Antibody Fv variants against a bacterial DUF3997 domain-containing protein

The target was a bacterial DUF3997 domain-containing protein: MFINRKGLKISVLMALMLLLAGCGPSDERLVGPYLLAHIDSQKDMYLCYELPEGNCVGRIQKTVFAVGWDERYIVAKRHPDNDRKIVQYFFLEMEKDSVTGPMTEESFHQHARLLGLPAFSKTIRQLE

The starting Fv, numbered sequentially along each chain: VH: EVQLVQSGAEVKKPGASVKVSCKASGYTFTDSFMHWVRQAPGQGLEWIGGIDPKYGFTFYRRKFQGRVTMTADTSTSTVYMELSSLRSEDTAVYYCARSSFTLLAFFYWGQGTLVTVSS VL: DVQVTQSPSSLSASVGDRVTITCRSSESLTDGDGTKYLSWYLHKPGKAPQLLIYEADNRASGVPDRFSGSGSGTDFTLTISSLQPEDFATYYCQQTYSGPLTFGQGTKVEIK

The predicted pose of the binder on its target:
């Protein structure tokens, strides 16, 4: 049995494990196994991949403040080191579970046109 | 100043593979995309795909996916295109071309490499 | 995929003639900032293609003033104001708005 941030899993010992999970309400499913999550504060917002057992493994590190997605791609922007003056761009191809980045806005724009990347559809205003 | 120099002509049999090189000079190799375009006899220009040498990221036209592989060697500023399972309709002149920084156009072209596929 | 279609597929003209070639796109090629992702190339047998026009109406370095481009959205035009002997070639438009980066079918300009 293992501790899961997301929900209630019941066995002889599971009741205690739910009390240890801690961080449910900040998680938001974007598409398939991909979530926006944080642990302690919004400054920890990151993109992760949810494993079958419920653990979420990082794909794009904090501090993610904008995302978009379609059936093939996820796009993301983040501030590295919580420095709001710097914006790094990423895209993720879901079929291969592969991340490309960090890149500049100009480089990202070129990739977006080549691949038909989705628009940024969700922005976390407090983090922008 | 910008130069793209391609490898020489190739003659191949159906079912074989060919690997064409394109050596770049006169600019920072990782600052732009490199593309491959071909022209078969009597046909127009056909974009095959390209590579971003900075990330090693490749993008291929759907009809070539599964048969084309593009790679970049940043130490030699060289891009390679390998086309496998060759057919007679793959007979063409193959060009590498460098796009602008913002994908406005293909400003620089290699001299072309004739690939002939015949039995 | 964005398709671009040229017209005519060929034409015959004399030195000094005004030549007009059109390129029509299946989708708008204009970005939100007004950038037009349409370019024109000249191609002669045995030579690499040569960029003539980028962003619909900008001449590339070294291209003579007789070449001009115009258009927006889905309809674009290449004009050669006074055809010269070296201008007999095949002309291609290309969209770079979105991948795949497609070329038109070409327009062959021949001596009449």
């Amino acid at each position: 049995m293992f501790i899961n941030r997301k929900g209630l899993k019941i066995s002889v010992l599971m009741a205690l494990m739910l009390l240890l999970a801690g961080c449910g309400p900040s998680d938001e499913r974007l598409v398939g196994p991909y979530l926006l999550a944080h642990i302690d504060s919004q400054k920890d917002m990151y993109l992760c991949y949810e494993l079958p057992e419920g653990n979420c493994v990082g794909r794009i590190q904090k501090t993610v403040f904008a995302v978009g997605w379609d059936e093939r791609y996820i796009v993301a922007k983040r501030h590295p080191d919580n420095d709001r003056k710097i914006v790094q761009y990423f895209f993720l191809e879901m079929e291969k579970d592969s991340v490309t980045g960090p890149m500049t806005e100009e480089s990202f724009h070129q990739h977006a046109r080549l691949l038909g990347l989705p628009a940024f559809s969700k922005t976390i205003r407090q983090l922008e | 100043e910008v130069q793209l120099v391609q490898s020489g002509a190739e003659v191949k049999k159906p079912g074989a593979s060919v690997k064409v090189s394109c050596k770049a000079s006169g600019y920072t190799f990782t600052d732009s995309f490199m593309h491959w375009v071909r022209q078969a006899p009597g046909q127009g220009l056909e974009w095959i795909g390209g590579i971003d040498p900075k990330y090693g990221f490749t993008f291929y036209r759907r009809k070539f996916q599964g048969r084309v592989t593009m790679t970049a060697d940043t130490s030699t500023s060289t891009v390679y295109m390998e086309l496998s399972s060759l057919r007679s309709e793959d007979t063409a002149v193959y060009y590498c071309a460098r796009s602008s920084f913002t994908l406005l156009a293909f400003f620089y072209w290699g001299q072309g490499t004739l690939v002939t596929v015949s039995s | 995929d964005v398709q671009v279609t040229q017209s005519p597929s060929s034409l015959s003209a004399s030195v000094g003639d005004r030549v007009t070639i059109t390129c029509r796109s299946s989708e708008s090629l204009t970005d939100g900032d007004g950038t037009k992702y349409l370019s024109w190339y000249l191609h002669k047998p045995g030579k690499a293609p040569q960029l003539l026009i980028y962003e619909a109406d900008n001449r590339a370095s070294g291209v003579p003033d007789r070449f001009s481009g115009s258009g927006s959205g889905t309809d674009f035009t290449l004009t050669i104001s006074s055809l010269q002997p070296e201008d007999f070639a095949t002309y291609y438009c290309q969209q770079t708005y979105s991948g795949p980066l497609t070329f038109g079918q070409g327009t062959k300009v021949e001596i009449k």

Every structure and outcome described here was computed, and none comes from a measurement.

Trial 1 made heavy Y55->F + light Y37->Q in the starting design, and predicted affinity rose. Heavy Y55, in CDR-H2, had lain along the target loop from T100 to M103 and hydrogen-bonded to the backbone of target P102. Phenylalanine, which lacks the hydroxyl, gave up that bond and rested on target T100 and G101. In CDR-L1, light Y37 had packed against target R113, which the glutamine only grazed.

CDR-H3 also shifted. Heavy L104 settled against target Q110 and L114, heavy L103 withdrew from target Q110 and R113, and the backbone hydrogen bond of heavy T102 moved from target R113 to Q110. Since both changed residues lost contacts, the benefit may have come from this rearrangement, though neither change could be credited alone. The variant became the reference, the best design so far and the basis for the next trial.

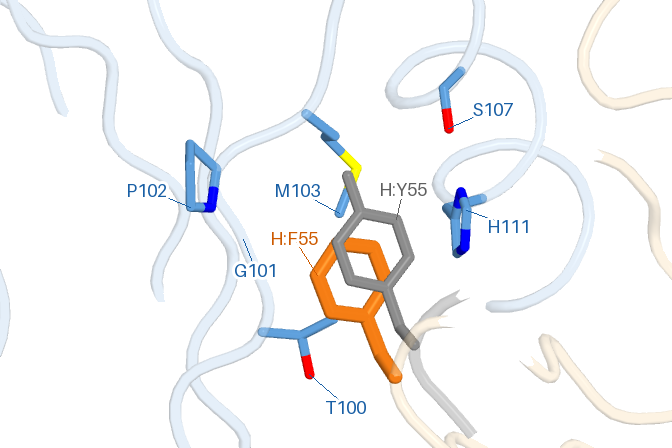
Heavy Y55->F beside target T100 to M103, with the old side chain in gray, the new one in orange and the target residues in blue. In every panel, a dashed line is a polar contact in that particular model; the text follows the consensus of the predictions, so the two can differ.

Trial 2, heavy L103->D, gave a better predicted binder. Both leucine and aspartate at this CDR-H3 position made only marginal contact with target Q110, but nearby heavy F101 gained a backbone hydrogen bond to that residue. A hydrophobic side chain contributes little when it has nothing to bury itself against, so aspartate may have suited the position better or helped the loop settle. The change was carried into the reference.

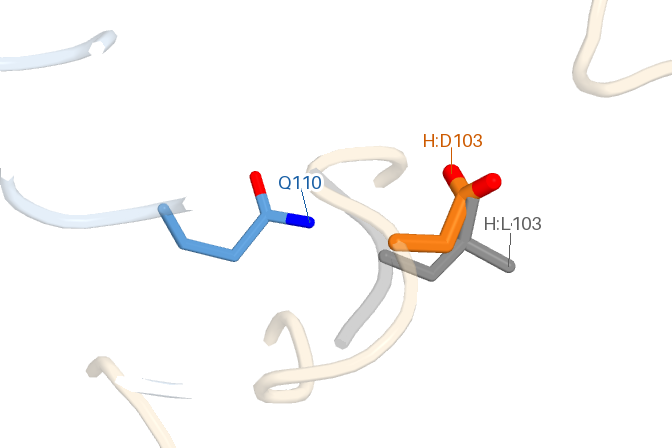
Heavy L103->D near target Q110.

In trial 3, light L101->M, the modelled interaction got weaker. This CDR-L3 residue packed against target L114 before and after, and heavy L104 even gained contact with target R113, so the contacts did not explain the result. One possibility is that flexible, unbranched methionine fitted against the target leucine less snugly than a branched side chain. The reference kept light L101.

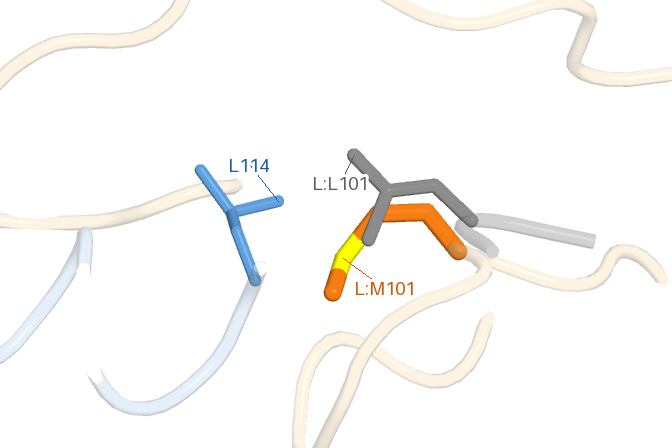
Light L101->M next to target L114.

Trial 4, heavy F55->L, left predicted affinity about where it was. Leucine covered target T100, G101 and M103, as phenylalanine did in the current reference. Elsewhere, heavy F59 gained packing against target H111 and L115, while light Q37 and the backbone of light T96 lost their hydrogen bonds to target R113. The target loop therefore seemed to accept a sizeable nonpolar partner whether or not it was aromatic. The change was not kept.

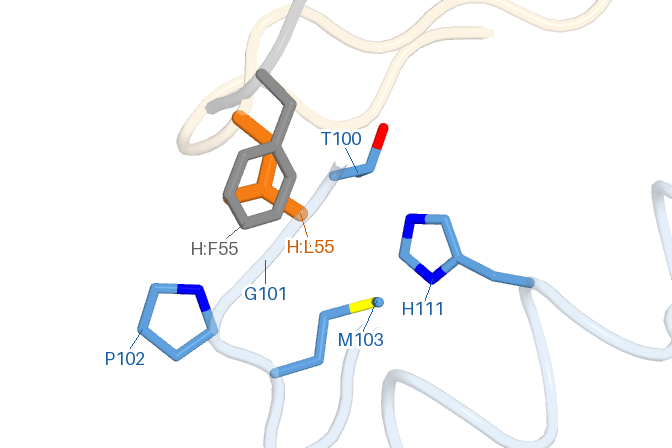
Heavy F55->L with the target loop from T100 to M103 and target H111.

With light L101->I, trial 5 ranked about level with the reference, which stayed as it was. Isoleucine preserved the contact with target L114. The hydrogen bonds from light Q37 and T96 to target R113 again disappeared without an evident net cost. Taken with trial 3, this suggested that shape mattered at light position 101: all three side chains were hydrophobic and similar in size, but the branched ones fared better.

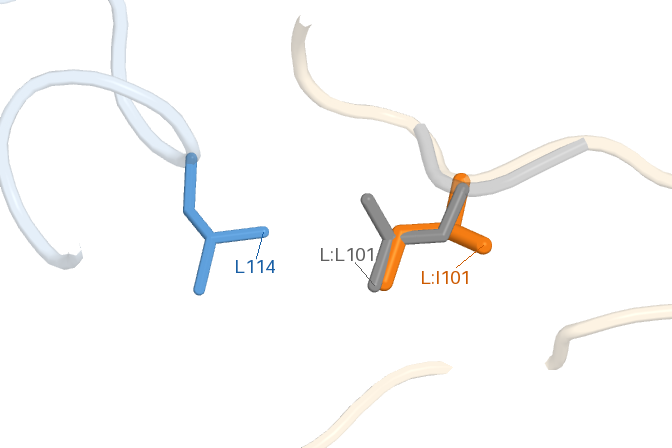
Light L101->I next to target L114.

Trial 6 combined heavy D52->E + heavy F59->P, and predicted affinity fell sharply. Both positions lie in CDR-H2. Heavy D52 had hydrogen-bonded to target H111, whereas glutamate, longer by a methylene group, merely leaned against it. Heavy F59 had covered target L114, which proline scarcely reached. Hydrogen bonds need precise geometry, so keeping the charge does not guarantee keeping the bond. Proline also removed a broad nonpolar surface and may have strained the backbone. Either change could have caused the drop, and both were discarded.

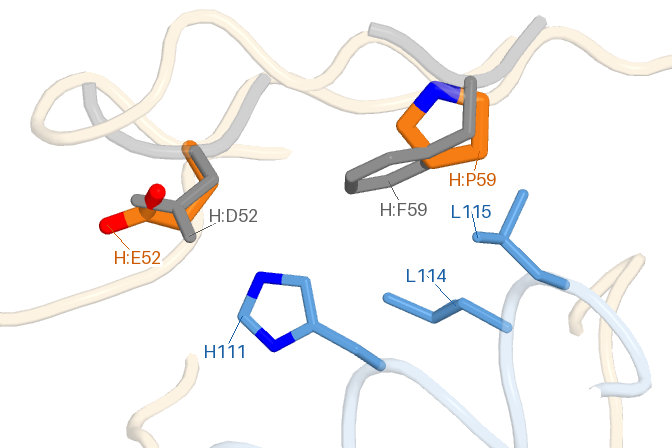
Heavy D52->E + heavy F59->P with target H111, L114 and L115.

Trial 7 introduced heavy T102->S + light Y97->Q, and the modelled interaction got stronger. Serine in CDR-H3, like threonine before it, only brushed target E106 and Q110. In CDR-L3, light Q97 retained the backbone hydrogen bond to target R113 and added a bond through its side chain, whose amide oxygen is a good acceptor for arginine. Heavy L104 also came to rest on target R113, while light Q37 and T96 lost their hydrogen bonds to it. The new glutamine bond was a plausible source of the gain, but the changes were not tested separately. Both entered the reference.

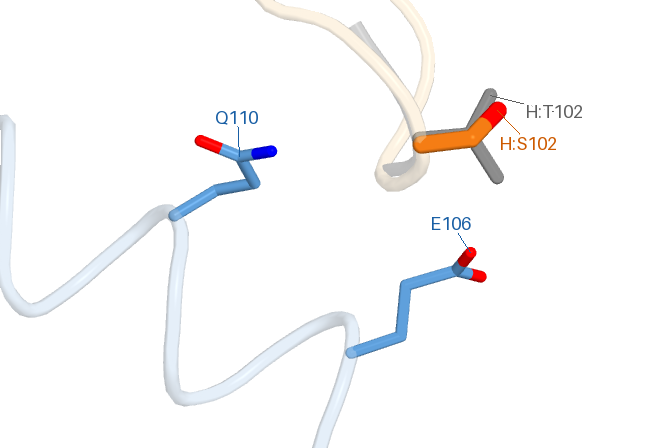
Heavy T102->S near target E106 and Q110.

Trial 8, light T96->S + light G99->S, produced a far poorer predicted binder. Within CDR-L3, position 96 had little contact with target R113 in either form. Light S99 kept the backbone-to-backbone hydrogen bond that glycine made with target R113, and it also packed against target L114 and bonded to its backbone. However, heavy D52 lost its packing against target H111, as did heavy F101 against target E106. Glycine allows close approach and unusual backbone angles, so a side chain here may have disturbed the seating of the whole Fv. The loss of the threonine methyl group could also have contributed. Neither change was kept.

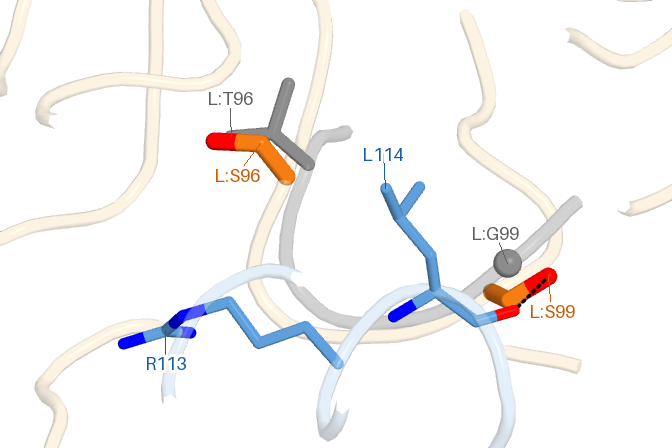
Light T96->S + light G99->S beside target R113 and L114.

Trial 9 restored two starting residues through heavy F55->Y + light Q37->Y, and it ranked worse. Heavy Y55 regained its hydrogen bond to the backbone of target P102, light Y37 packed against target R113 as the glutamine now did, and light T96 recovered its backbone bond to that arginine. In exchange, light D31 lost a salt bridge with target R113, heavy L104 lost its packing there, and heavy F101 came away from target E106. These losses apparently outweighed the added hydrogen bonds. The result agreed with trial 1, and the reference stood.

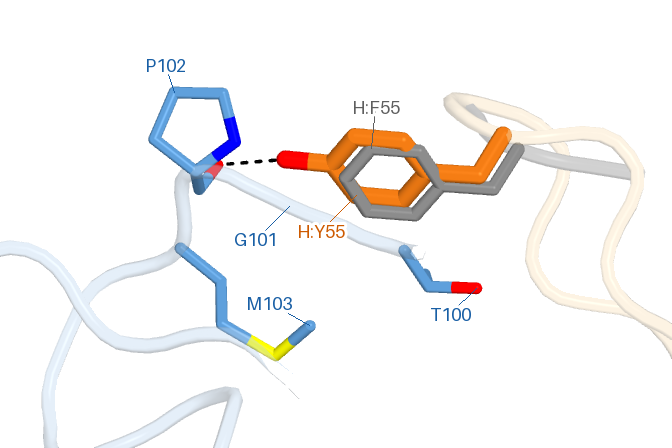
Heavy F55->Y against target T100, G101, P102 and M103.

The changes in trial 10, heavy F55->S + heavy S102->R, were expected to reduce affinity. Serine was too small to replace the ring that had lain on target T100 and G101, and it hardly met T100. Heavy R102 formed a backbone hydrogen bond to target Q110, but no salt bridge appeared for its new charge. Because leucine had been tolerated at heavy position 55, lost nonpolar coverage was a reasonable explanation, although the arginine may have carried its own cost. The pair was dropped.

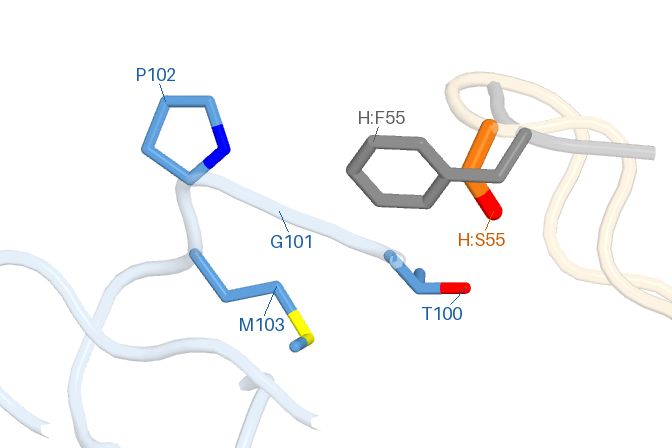
Heavy F55->S beside the target loop from T100 to M103.

In trial 11, heavy F33->Y, predicted affinity fell. This CDR-H1 ring sat against Q110, H111 and L114 on the target helix. Tyrosine held those contacts and added hydrogen bonds to the backbone and side chain of target H111, yet heavy D52 no longer packed against that histidine, nor heavy F101 against target E106. Here a single added hydroxyl was responsible. It may have crowded its neighbours, or cost more to strip of water than its bonds repaid. Heavy F33 was retained.

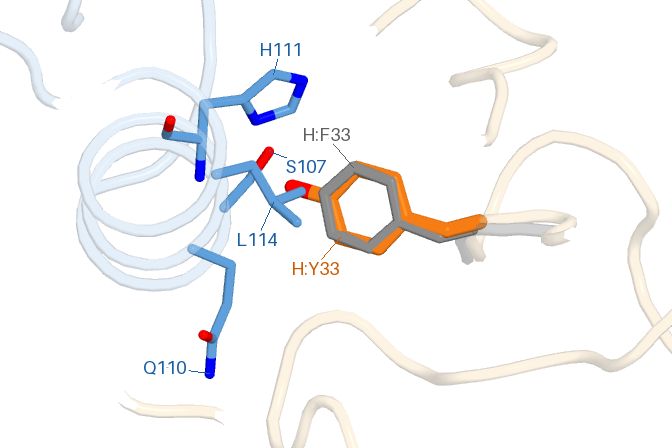
Heavy F33->Y among target S107, Q110, H111 and L114.

Trial 12, heavy F57->Y + heavy F59->M, made no clear difference to the modelled interaction. In CDR-H2, heavy Y57 still lay against target F91 and L115 and gained a hydrogen bond to target E93. Heavy M59 kept the contacts with target L114 and L115 but lost the one with H111. Both changes may have been neutral because the hydrophobic packing largely survived, or a gain may have offset a loss. The reference was unchanged.

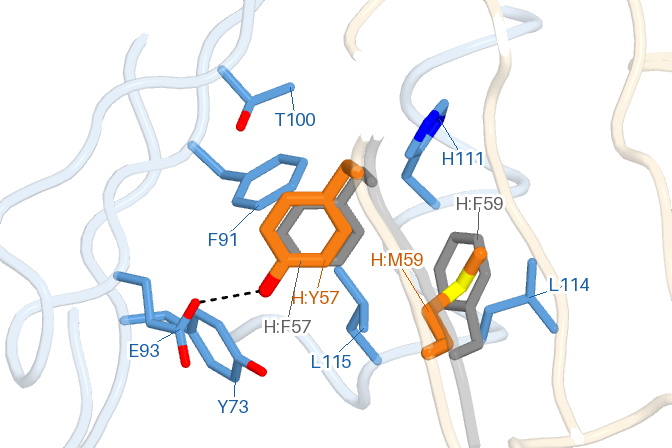
Heavy F57->Y + heavy F59->M with target F91, E93, H111, L114 and L115.

Trial 13 placed heavy F101->K + heavy L104->N in CDR-H3 and gave a poorer predicted binder. Heavy F101 had packed against target E106 and S107 and made a backbone hydrogen bond to target Q110, while heavy L104 had spanned target Q110, R113 and L114. Lysine and asparagine kept only glancing contacts. Even polar helix residues offer carbon surfaces along their side chains, and this face appeared to prefer nonpolar partners. The cost could not be divided between the changes, and neither was adopted.

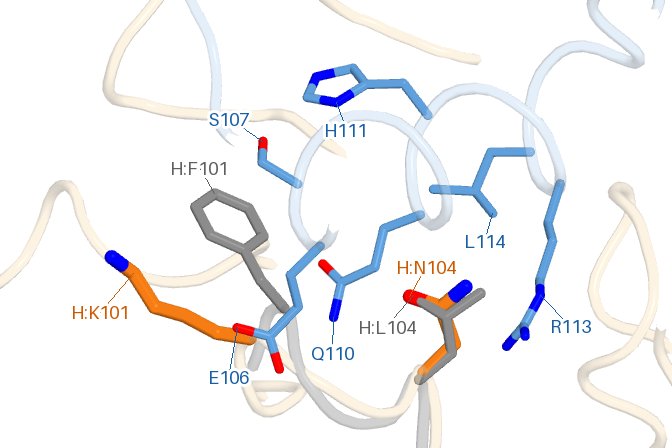
Heavy F101->K + heavy L104->N along target E106, S107, Q110, R113 and L114.

With heavy S102->Y + light Q37->K in trial 14, the modelled interaction weakened. The tyrosine packed against target E106, which serine had hardly reached. Light K37 stayed against target R113, but it brought a positive charge close to the positive arginine. Repulsion was a likely cause, though a penalty for bulk at heavy position 102 would also fit both this result and trial 10. The reference remained in place.

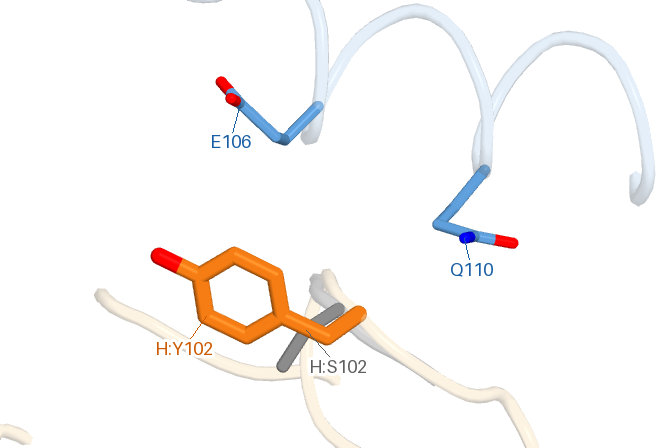
Heavy S102->Y near target E106 and Q110.

Trial 15, light Q97->E, ranked about the same as the reference. The glutamine's backbone and side-chain hydrogen bonds to target R113 gave way to a salt bridge. A charged group is more costly to remove from water than an amide, which may be why the exchange came out even. Light Q97 was kept.

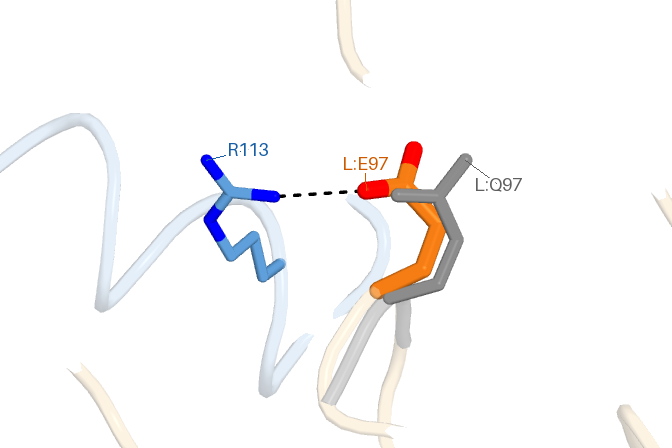
Light Q97->E beside target R113.

Trial 16 paired light D31->G + light G99->N, and predicted affinity dropped. In CDR-L1, glycine removed the packing and the salt bridge that light D31 had made with target R113. Light N99 behaved like the serine of trial 8, keeping the backbone bond to target R113 while packing against target L114 and bonding to its backbone. Once more, heavy D52 lost its packing against target H111 and heavy F101 against target E106, and heavy F101 also lost its backbone bond to target Q110. Heavy F55 gained contact with target H111, and heavy S102 formed hydrogen bonds to target E106 and Q110, without making up the difference. The repeated pattern suggested that a side chain at light position 99 displaced the heavy chain, although the missing salt bridge may have mattered as much. Both changes were set aside.

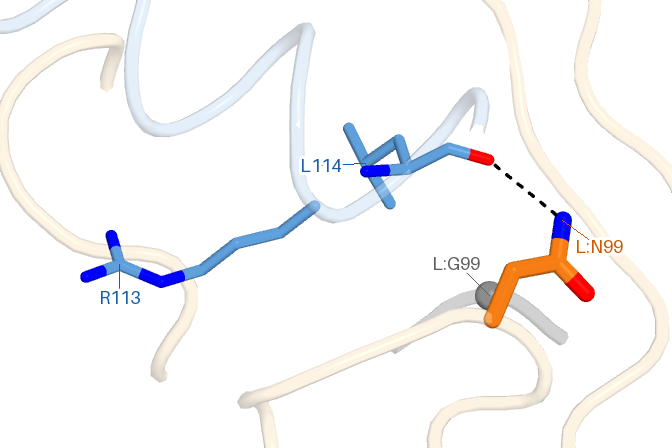
Light G99->N beside target R113 and L114.

The best design overall was the reference established in trial 7, carrying heavy Y55->F + heavy T102->S + heavy L103->D + light Y37->Q + light Y97->Q. It ranked far better than the start, and its interface was predicted with moderate confidence.

Its sequence was: VH: EVQLVQSGAEVKKPGASVKVSCKASGYTFTDSFMHWVRQAPGQGLEWIGGIDPKFGFTFYRRKFQGRVTMTADTSTSTVYMELSSLRSEDTAVYYCARSSFSDLAFFYWGQGTLVTVSS VL: DVQVTQSPSSLSASVGDRVTITCRSSESLTDGDGTKQLSWYLHKPGKAPQLLIYEADNRASGVPDRFSGSGSGTDFTLTISSLQPEDFATYYCQQTQSGPLTFGQGTKVEIK

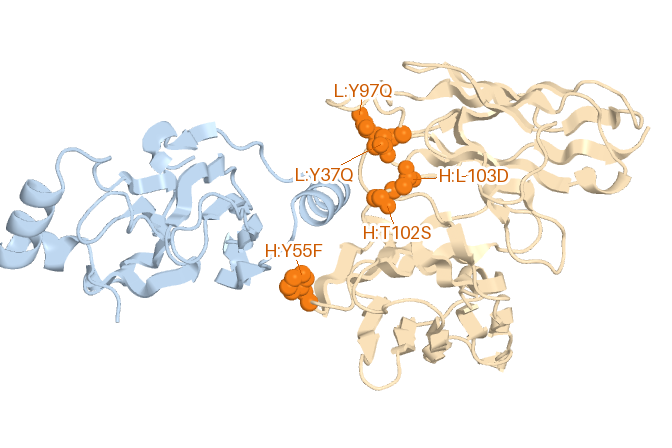
The whole final complex, with the target in pale blue, the binder in pale orange and the side chains that differ from the start as orange spheres.

The predictions favored a binder that covered the target helix from E106 to L115 with mostly nonpolar side chains. Heavy F33, F59 and L104 and light L101 gathered around target L114, heavy F101 lay over target E106 and S107, and heavy F57 bridged target F91 and L115. Light position 101 did best with branched leucine or isoleucine, and heavy position 55 with phenylalanine or leucine against the target loop at T100 and G101. Tyrosine at heavy 57 and methionine at heavy 59 were tolerated together. The favored polar contacts centred on target H111, met by the short carboxylate of heavy D52, and target R113, met by light D31, a neutral light Q37, and glutamine or glutamate at light 97. At the margin, aspartate was preferred to leucine at heavy 103.

The predictions disfavored a hydroxyl on heavy F33 and methionine at light 101. On the less direct evidence of paired changes, they also argued against a positive charge beside target R113, removal of light D31, polar replacements for heavy F55, F101 and L104, large residues at heavy 102, and especially glutamate at heavy 52 with proline at heavy 59. They favored keeping glycine at light 99, where, as at heavy 33, variants that added hydrogen bonds lost packing elsewhere and ranked worse.